Q: How can a nanobody grip a site where exposed hydrophobic side chains lie among charged and polar ones?

A: It has to cover the greasy parts while giving the polar groups partners in place of water. Here the site is on protein-L-isoaspartate O-methyltransferase from Salisediminibacterium halotolerans. All structures and binding outcomes that follow are computed predictions, not assay measurements.

Q: These are the sequences, each numbered sequentially rather than by an antibody scheme.

Target: MSKQIREHFQQLDRRLFMEKDQELAANDIPLSIGHGQTISQPTLVLNMTLALDLHPSQRVLEIGTGSGYQTAMISPFVKELYTVERIETLYQKAKKRFAKFGYENVFPIYADGSKGYEEKAPYDRIIVTAASEQIPEALISQLAPGGRMIIPIGTRRMQKLQQIDKDDNSNLTIETIEYVLFVPLKPSVEKD

Starting nanobody: QVQLVESGGGLVQAEGSLRLSCLVSGDTFGSGIVGWYRQAPGKQREFVARIVGSSFTMYADSVRGRFTISKDNSKKTLYLQMGSLQPEDTAVYYCRLAYAGVYWGQGTQVTVSS

Predicted structure:
Amino acid sequence: MSKQIREHFQQLDRRLFMEKDQELAANDIPLSIGHGQTISQPTLVLNMTLALDLHPSQRVLEIGTGSGYQTAMISPFVKELYTVERIETLYQKAKKRFAKFGYENVFPIYADGSKGYEEKAPYDRIIVTAASEQIPEALISQLAPGGRMIIPIGTRRMQKLQQIDKDDNSNLTIETIEYVLFVPLKPSVEKD
Amino acid sequence: QVQLVESGGGLVQAEGSLRLSCLVSGDTFGSGIVGWYRQAPGKQREFVARIVGSSFTMYADSVRGRFTISKDNSKKTLYLQMGSLQPEDTAVYYCRLAYAGVYWGQGTQVTVSS
């Protein structure tokens, strides 16, 4: 899987997910997409995708659709991908991109992501692209036995990207992958 | 301009085999996600198989274990090896390329007689 994910990463053009500053798209930096949000650094997106340990039978939940760039890195390798965006303009733009690009296994949802998406729970993998100060209990409860969550935990100044593994007895193992800086996870929806 | 041309369809008896080919013009074959879909009479077009990059494959449950997708980047050709064919596999089979948009072939008919 790692080889195939890296091949897809090399082929996926970040410009497809941007409306401005496209000349900077190849640079390994986060870039603004408006609304206080960013399109993530490409190598961080790659590392988070690799950390998920993806499998074609999996149902995956993404919290924070954003530009849809992380979504596009995951969707080819899984059965179903549900992606939640609280910001209406970002949700509508990403939804149009997924339809245009033919991502038929991606299901965008306009909602408060801090509560996950219980309708299709449980999920084999959960990825969160916004920082939480504590591990959200709603997301843990929606994680399947044997499942994994990748989530930034911390304050606005220091966040640890954490891998959280749930075993068959609902016990959690937590490992730190790296230090990161994501926007805060907000418990609300936002209209333009 | 991206064009997709399927070939290899035809009439085959149940339990038989066919190999479909799809020749893709343009530069996006290696970068895109390529796959096969099918449409039976009176039904909606459905996913059959796709390949991502050089070797990652996914299949619909109804064909898993019977069909094999592959591609040759040097020939810009996508293949579908179909084995253990049943009458319910009868459909028009379409090649699909997805990258910055979606491109379809014109389709090739596969008919499986009992």
């Amino acid at each position: 899987m790692s080889k195939q994910i890296r091949e897809h990463f090399q082929q996926l053009d970040r410009r497809l997910f941007m409306e401005k500053d496209q000349e900077l798209a190849a640079n390994d930096i986060p870039l603004s997409i408006g609304h206080g949000q960013t399109i993530s650094q490409p190598t961080l997106v790659l590392n988070m995708t690799l950390a998920l340990d993806l499998h074609p039978s999996q149902r995956v939940l993404e919290i924070g659709t954003g530009s849809g760039y992380q979504t596009a890195m995951i969707s080819p390798f899984v059965k179903e991908l549900y992606t939640v965006e609280r910001i209406e303009t970002l949700y509508q733009k990403a939804k149009k991109r997924f339809a245009k690009f033919g991502y038929e296994n991606v299901f965008p949802i306009y909602a408060d992501g801090s509560k996950g998406y219980e309708e299709k729970a449980p999920y084999d993998r959960i990825i969160v692209t916004a920082a939480s100060e504590q591990i959200p209990e709603a997301l843990i409860s929606q994680l399947a036995p044997g499942g994994r969550m990748i989530i930034p935990i911390g304050t606005r100044r220091m966040q640890k990207l954490q891998q959280i593994d749930k075993d068959d007895n609902s016990n959690l193992t937590i490992e730190t992958i790296e230090y990161v800086l994501f926007v805060p996870l907000k418990p609300s929806v936002e209209k333009d | 301009q991206v064009q997709l041309v399927e070939s290899g369809g035809g009439l085959v008896q149940a339990e038989g085999s066919l190999r479909l080919s799809c020749l893709v013009s343009g530069d996006t074959f290696g970068s895109g996600i390529v796959g096969w879909y099918r449409q039976a009479p009176g039904k909606q077009r459905e996913f059959v198989a796709r390949i991502v990059g050089s070797s990652f494959t996914m299949y619909a449950d109804s064909v898993r274990g019977r069909f094999t997708i592959s591609k040759d980047n040097s020939k810009k050709t996508l293949y579908l090896q179909m084995g253990s064919l049943q009458p319910e596999d009868t459909a028009v089979y379409y090649c699909r390329l997805a990258y910055a948009g979606v491109y379809w072939g014109q389709g090739t008919q596969v008919t499986v007689s009992s």

How do they meet?

A: The binder's I33, V52, F56 and M58 cover a patch around the target's P56, P76 and F77. The binder's S54 hydrogen-bonds to target E7, and its Y37 and R96 engage target E104. This design is the first reference, and each trial alters the current reference.

Q: Should G30M/V52M/S54W/A98L be considered a gain-of-binding variant?

A: No, it is predicted to lose a great deal of binding, with no reliable placement on the target. V52 sat against the target's H8, P76 and F77, and S54 bonded to E7. Larger side chains may crowd these spots, but four substitutions share the blame.

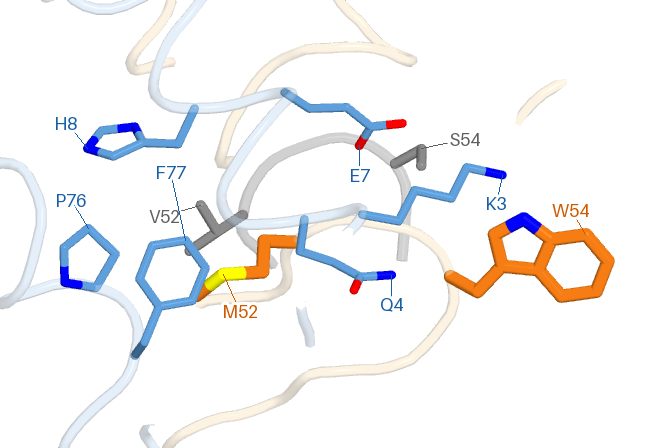
V52M and S54W near target E7, H8, P76 and F77, with old side chains gray, new ones orange and target residues blue. Only one of the repeated predictions is pictured each time, with dashes for its possible hydrogen bonds; the discussion ignores those that don't recur across predictions.

Q: Which direction does predicted affinity move with S54T/F56I?

A: Sharply downward, and the docking becomes uncertain. Threonine keeps a hydroxyl for the target's E7, whereas isoleucine removes the ring that lay against M1, Q4, P56 and F77. That makes F56I the likelier cause.

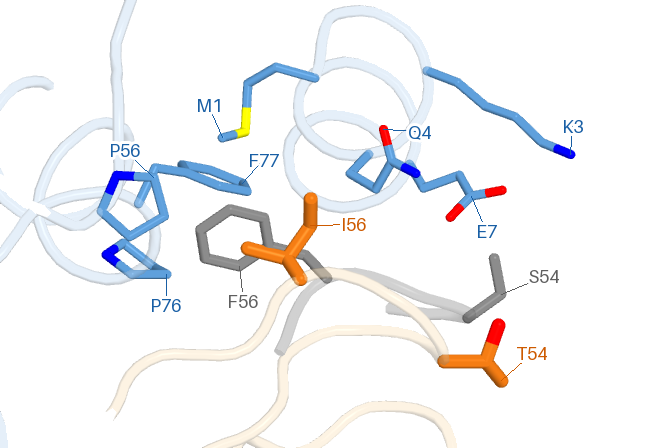
F56I and S54T beside target M1, Q4, E7, P56 and F77.

Q: Suppose Y99K/G101A were present. Would the modelled binder become poorer?

A: No, a better one, and it becomes the reference. In CDR3, Y99 grazed the target's Q11 and D13, while K99 grazes L16 and F101. A101, like the glycine, only brushes target K100. Such faint contacts do not explain the gain.

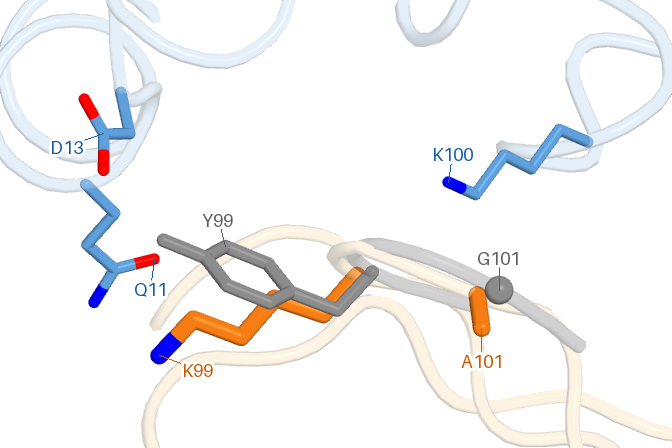
Y99K and G101A with target Q11, D13 and K100.

Q: Would ordering R50I/F56R be expected to give me a better binder?

A: No, a much worse one, without a dependable binding mode. Isoleucine cannot replace R50's hydrogen bond to the target's P76 backbone, and arginine brings charge to the ring's largely hydrophobic seat. Either could be responsible.

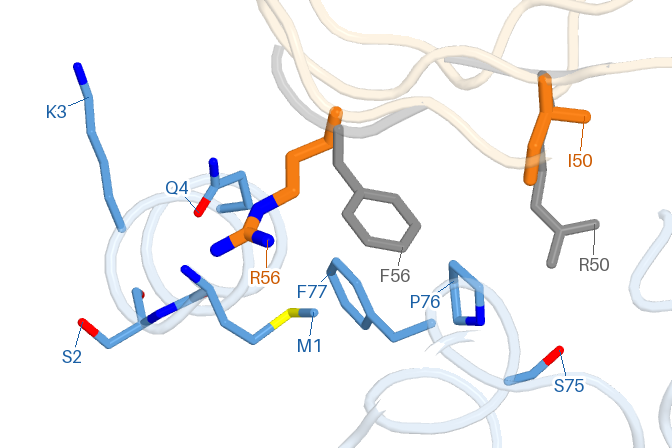
F56R and R50I laid onto the earlier pose, near target M1, Q4, P76 and F77.

Q: Does S54E/K99A/A100G/V102I count as a predicted gain-of-binding variant?

A: No, it loses heavily. E54 gives up the hydrogen bonds to the target's E7 and may repel it. A99 has no lasting contact, and G100 loosens the hold on target L16. I102 fits more closely against the target's K100, F101 and G102, evidently without compensating.

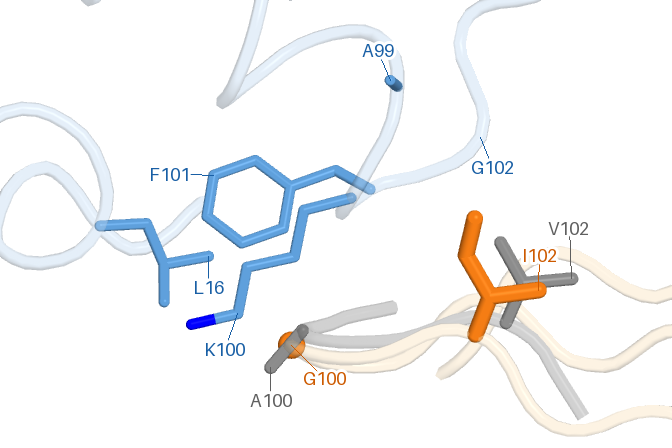
V102I and A100G near target L16, K100, F101 and G102.

Q: Which way does computed affinity go with S54I/F56N?

A: Far downward, with no convincing complex. Position 54 loses the hydroxyl suited to the target's E7, and position 56 trades its ring for a small polar amide. Both plausibly hurt.

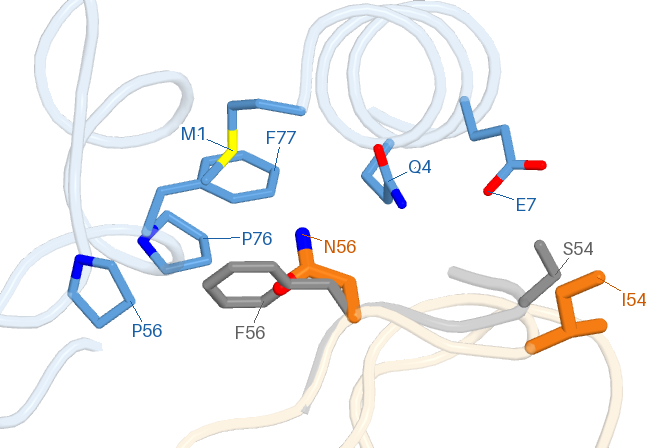
F56N and S54I laid onto the earlier pose, near target E7, P56 and F77.

Q: With G30S/R50K/G53A/S54T, would predicted binding be poorer?

A: No, better, and this is the new reference. K50 keeps the bond to the target's P76 backbone, T54 keeps those to E7, and S30 still only skims Q11. A53 rests against target Q4 and E7, where glycine made little contact. That may help, though no substitution is isolated. Threonine's acceptability here adds to the earlier suspicion of F56I.

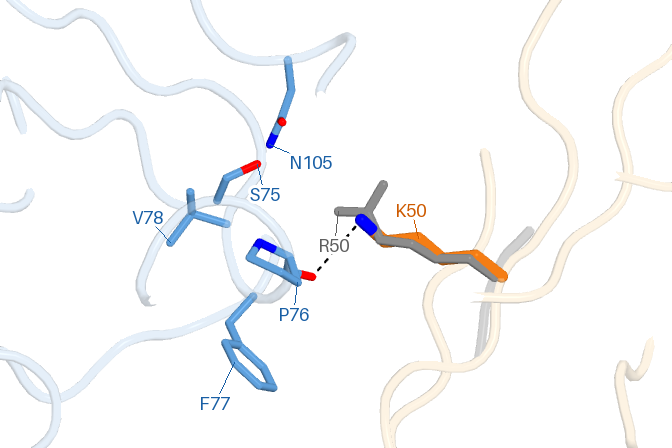
R50K beside target S75, P76 and F77.

Q: If I ordered S30L/A100P, should I expect a better binder?

A: No, a far worse one. L30 merely brushes the target's Q11, as serine did, and P100 keeps target L16 while adding F101. The contacts do not account for the drop, though proline might strain CDR3.

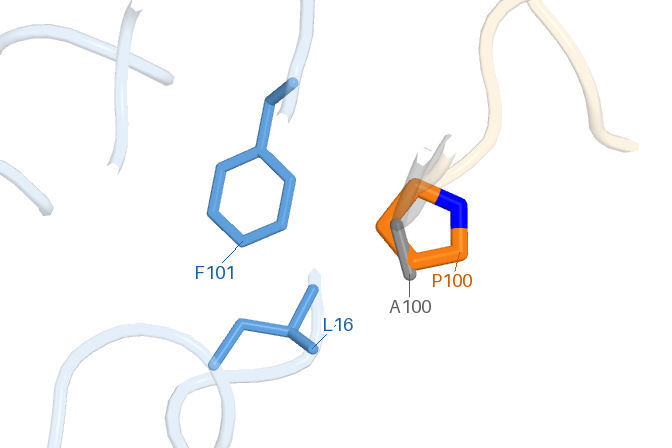
A100P with target L16 and F101.

Q: Is S30K/F56L a gain-of-binding variant in the predictions?

A: No, the loss is large. K30 drifts off the target's Q11. L56 reaches target M1 and F77 but no longer Q4 or P56, and the binder's K50 loses its bond to P76. Leucine seems too small to stand in for the ring, although S30K may contribute.

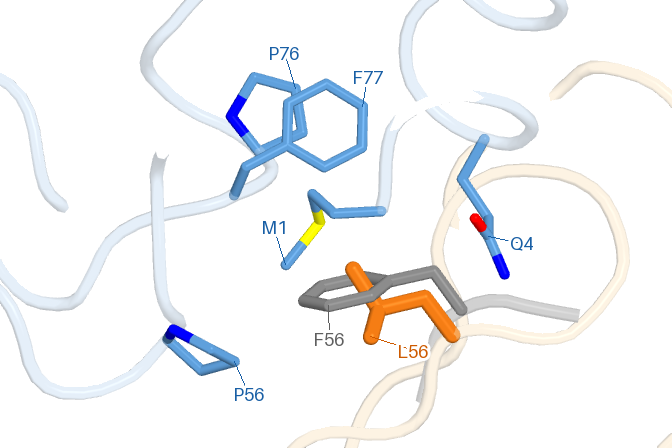
F56L among target M1, Q4, P56 and F77.

Q: Where does modelled affinity move with S31A/A53L/T54S/S55I?

A: Steeply downward, and no trustworthy arrangement emerges. Serine already served at 54, so suspicion falls elsewhere. Isoleucine cannot make S55's hydrogen bond to the target's Q4, leucine may crowd Q4 and E7, and S31A removes a hydroxyl near Q11.

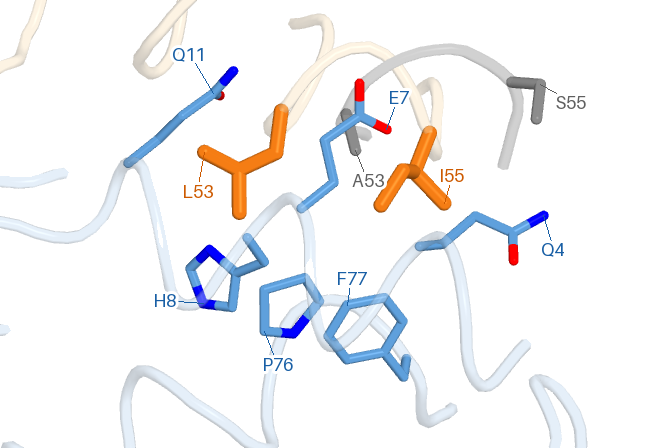
A53L and S55I near target Q4, E7, H8 and Q11.

Q: Suppose V52D/A53G/A100M/V102T were present. Is a poorer binder predicted?

A: Yes, much poorer, with its position unresolved. Putting aspartate where valine met the target's P76 and F77 is probably costly, since buried charge needs a partner. A53G also removes the methyl against target Q4 and E7, and the two CDR3 substitutions cannot be judged separately.

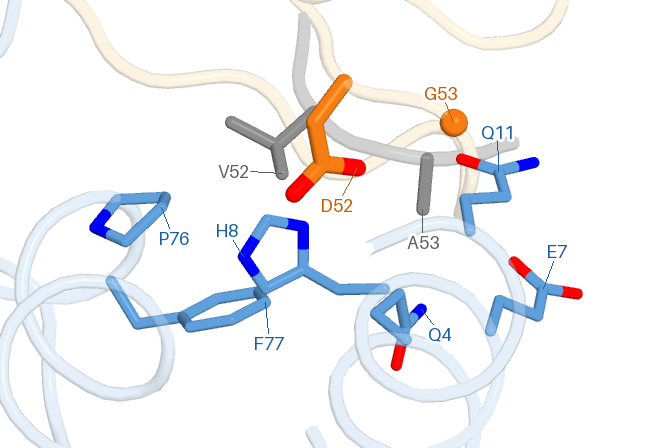
A53G and V52D laid onto the earlier pose, near target Q4, E7, P76 and F77.

Q: Would ordering K50W get me a better predicted binder?

A: No, a worse one. Tryptophan still bonds to the target's P76 backbone and adds contact with P76 and N105, so lost contacts are not the explanation. Perhaps this spot prefers the flexible, positive side chain that lysine and arginine offer.

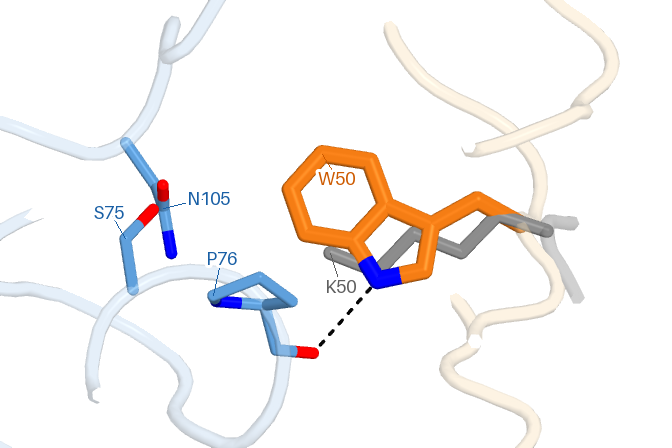
K50W beside target S75, P76 and N105.

Q: Should A53N be considered a gain-of-binding variant?

A: Yes, it is predicted to gain binding and becomes the reference. Alanine touched the target's Q4 and E7, while asparagine lies against E7 and Q11. A small amide plausibly suits this polar helix face, even though the binder's S55 loses its bond to Q4.

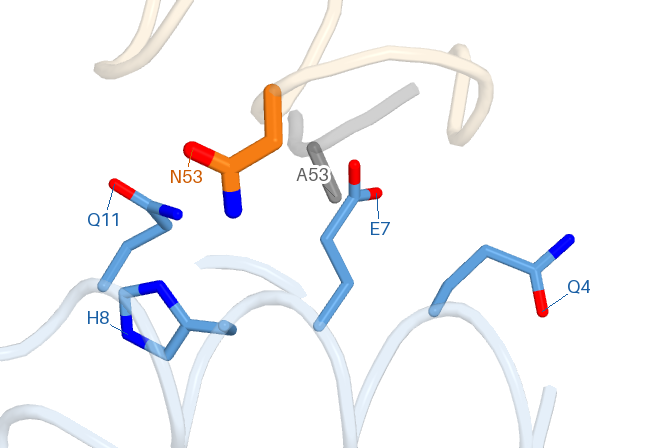
A53N with target Q4, E7, H8 and Q11.

Q: Which direction does expected affinity take with I33A/R96S/A100V/A101S?

A: Strongly downward, leaving the complex ill defined. R96S removes a salt bridge to the target's E104 and a hydrogen bond to its G102 backbone, while I33A shortens a side chain covering P76. These look costlier than the substitutions near target L16 and K100, but all four come together.

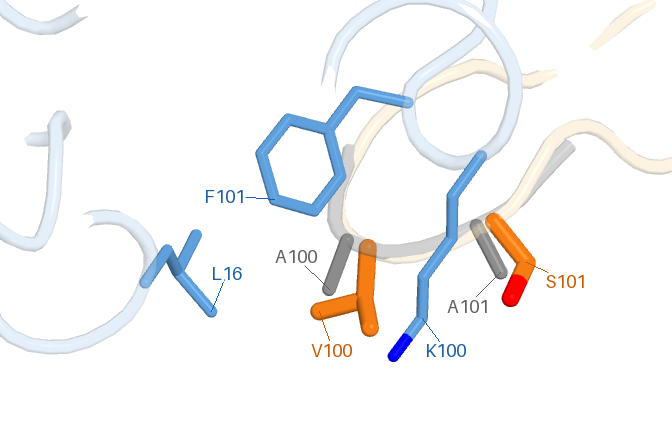
A100V and A101S laid onto the earlier pose, near target L16, K100 and F101.

Q: If A98N were present, would the modelled binder be poorer?

A: Yes, poorer. Alanine just grazed the target's F101, and asparagine hydrogen-bonds to its backbone. However, the binder's N53 loses contact with target Q11, and its M58 with F77. The new bond may come at the price of shifting the whole nanobody.

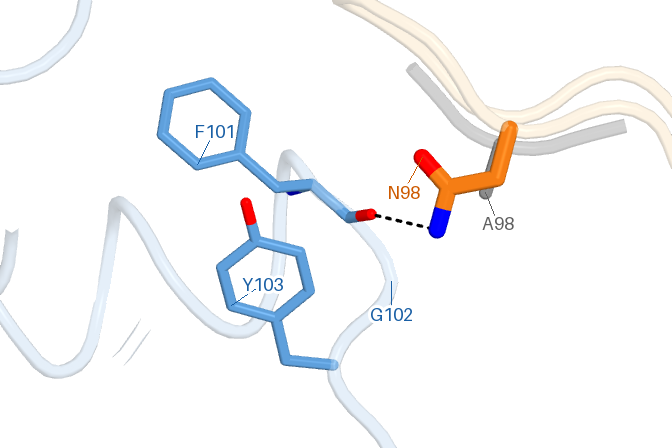
A98N beside target F101, G102 and Y103.

Q: Which design is best overall?

A: The one carrying G30S/R50K/G53N/S54T/Y99K/G101A. It is predicted to bind far better than the start, with moderate confidence in its interface.

Final nanobody: QVQLVESGGGLVQAEGSLRLSCLVSGDTFSSGIVGWYRQAPGKQREFVAKIVNTSFTMYADSVRGRFTISKDNSKKTLYLQMGSLQPEDTAVYYCRLAKAAVYWGQGTQVTVSS

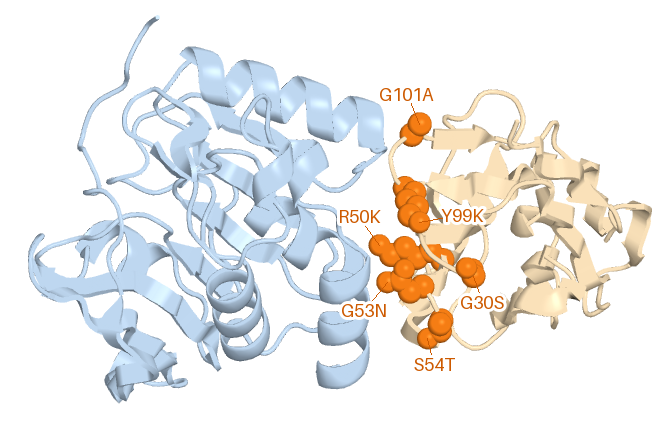
The final complex, with the target pale blue, the binder pale orange and side chains that differ from the start as orange spheres.

Q: What does this target want from a binder?

A: The predictions favor hydrophobic binder residues I33, V52, F56 and M58 over the target's P56, P76 and F77. Every variant replacing F56 fares much worse, though each carries another substitution. Against the helix bearing target E7 and Q11, they favor asparagine at binder position 53 and serine or threonine at 54.

They also favor lysine or arginine at binder position 50 for the target's P76 backbone, with Y37 and R96 retained for target E104. In the final model, the binder's D61 pairs with target K79, and its small A100 meets L16.

They disfavor tryptophan at binder position 50 and asparagine at 98 and, less certainly, charge on the hydrophobic patch or bulky greasy side chains at 53 to 55. An added contact does not by itself improve predicted binding.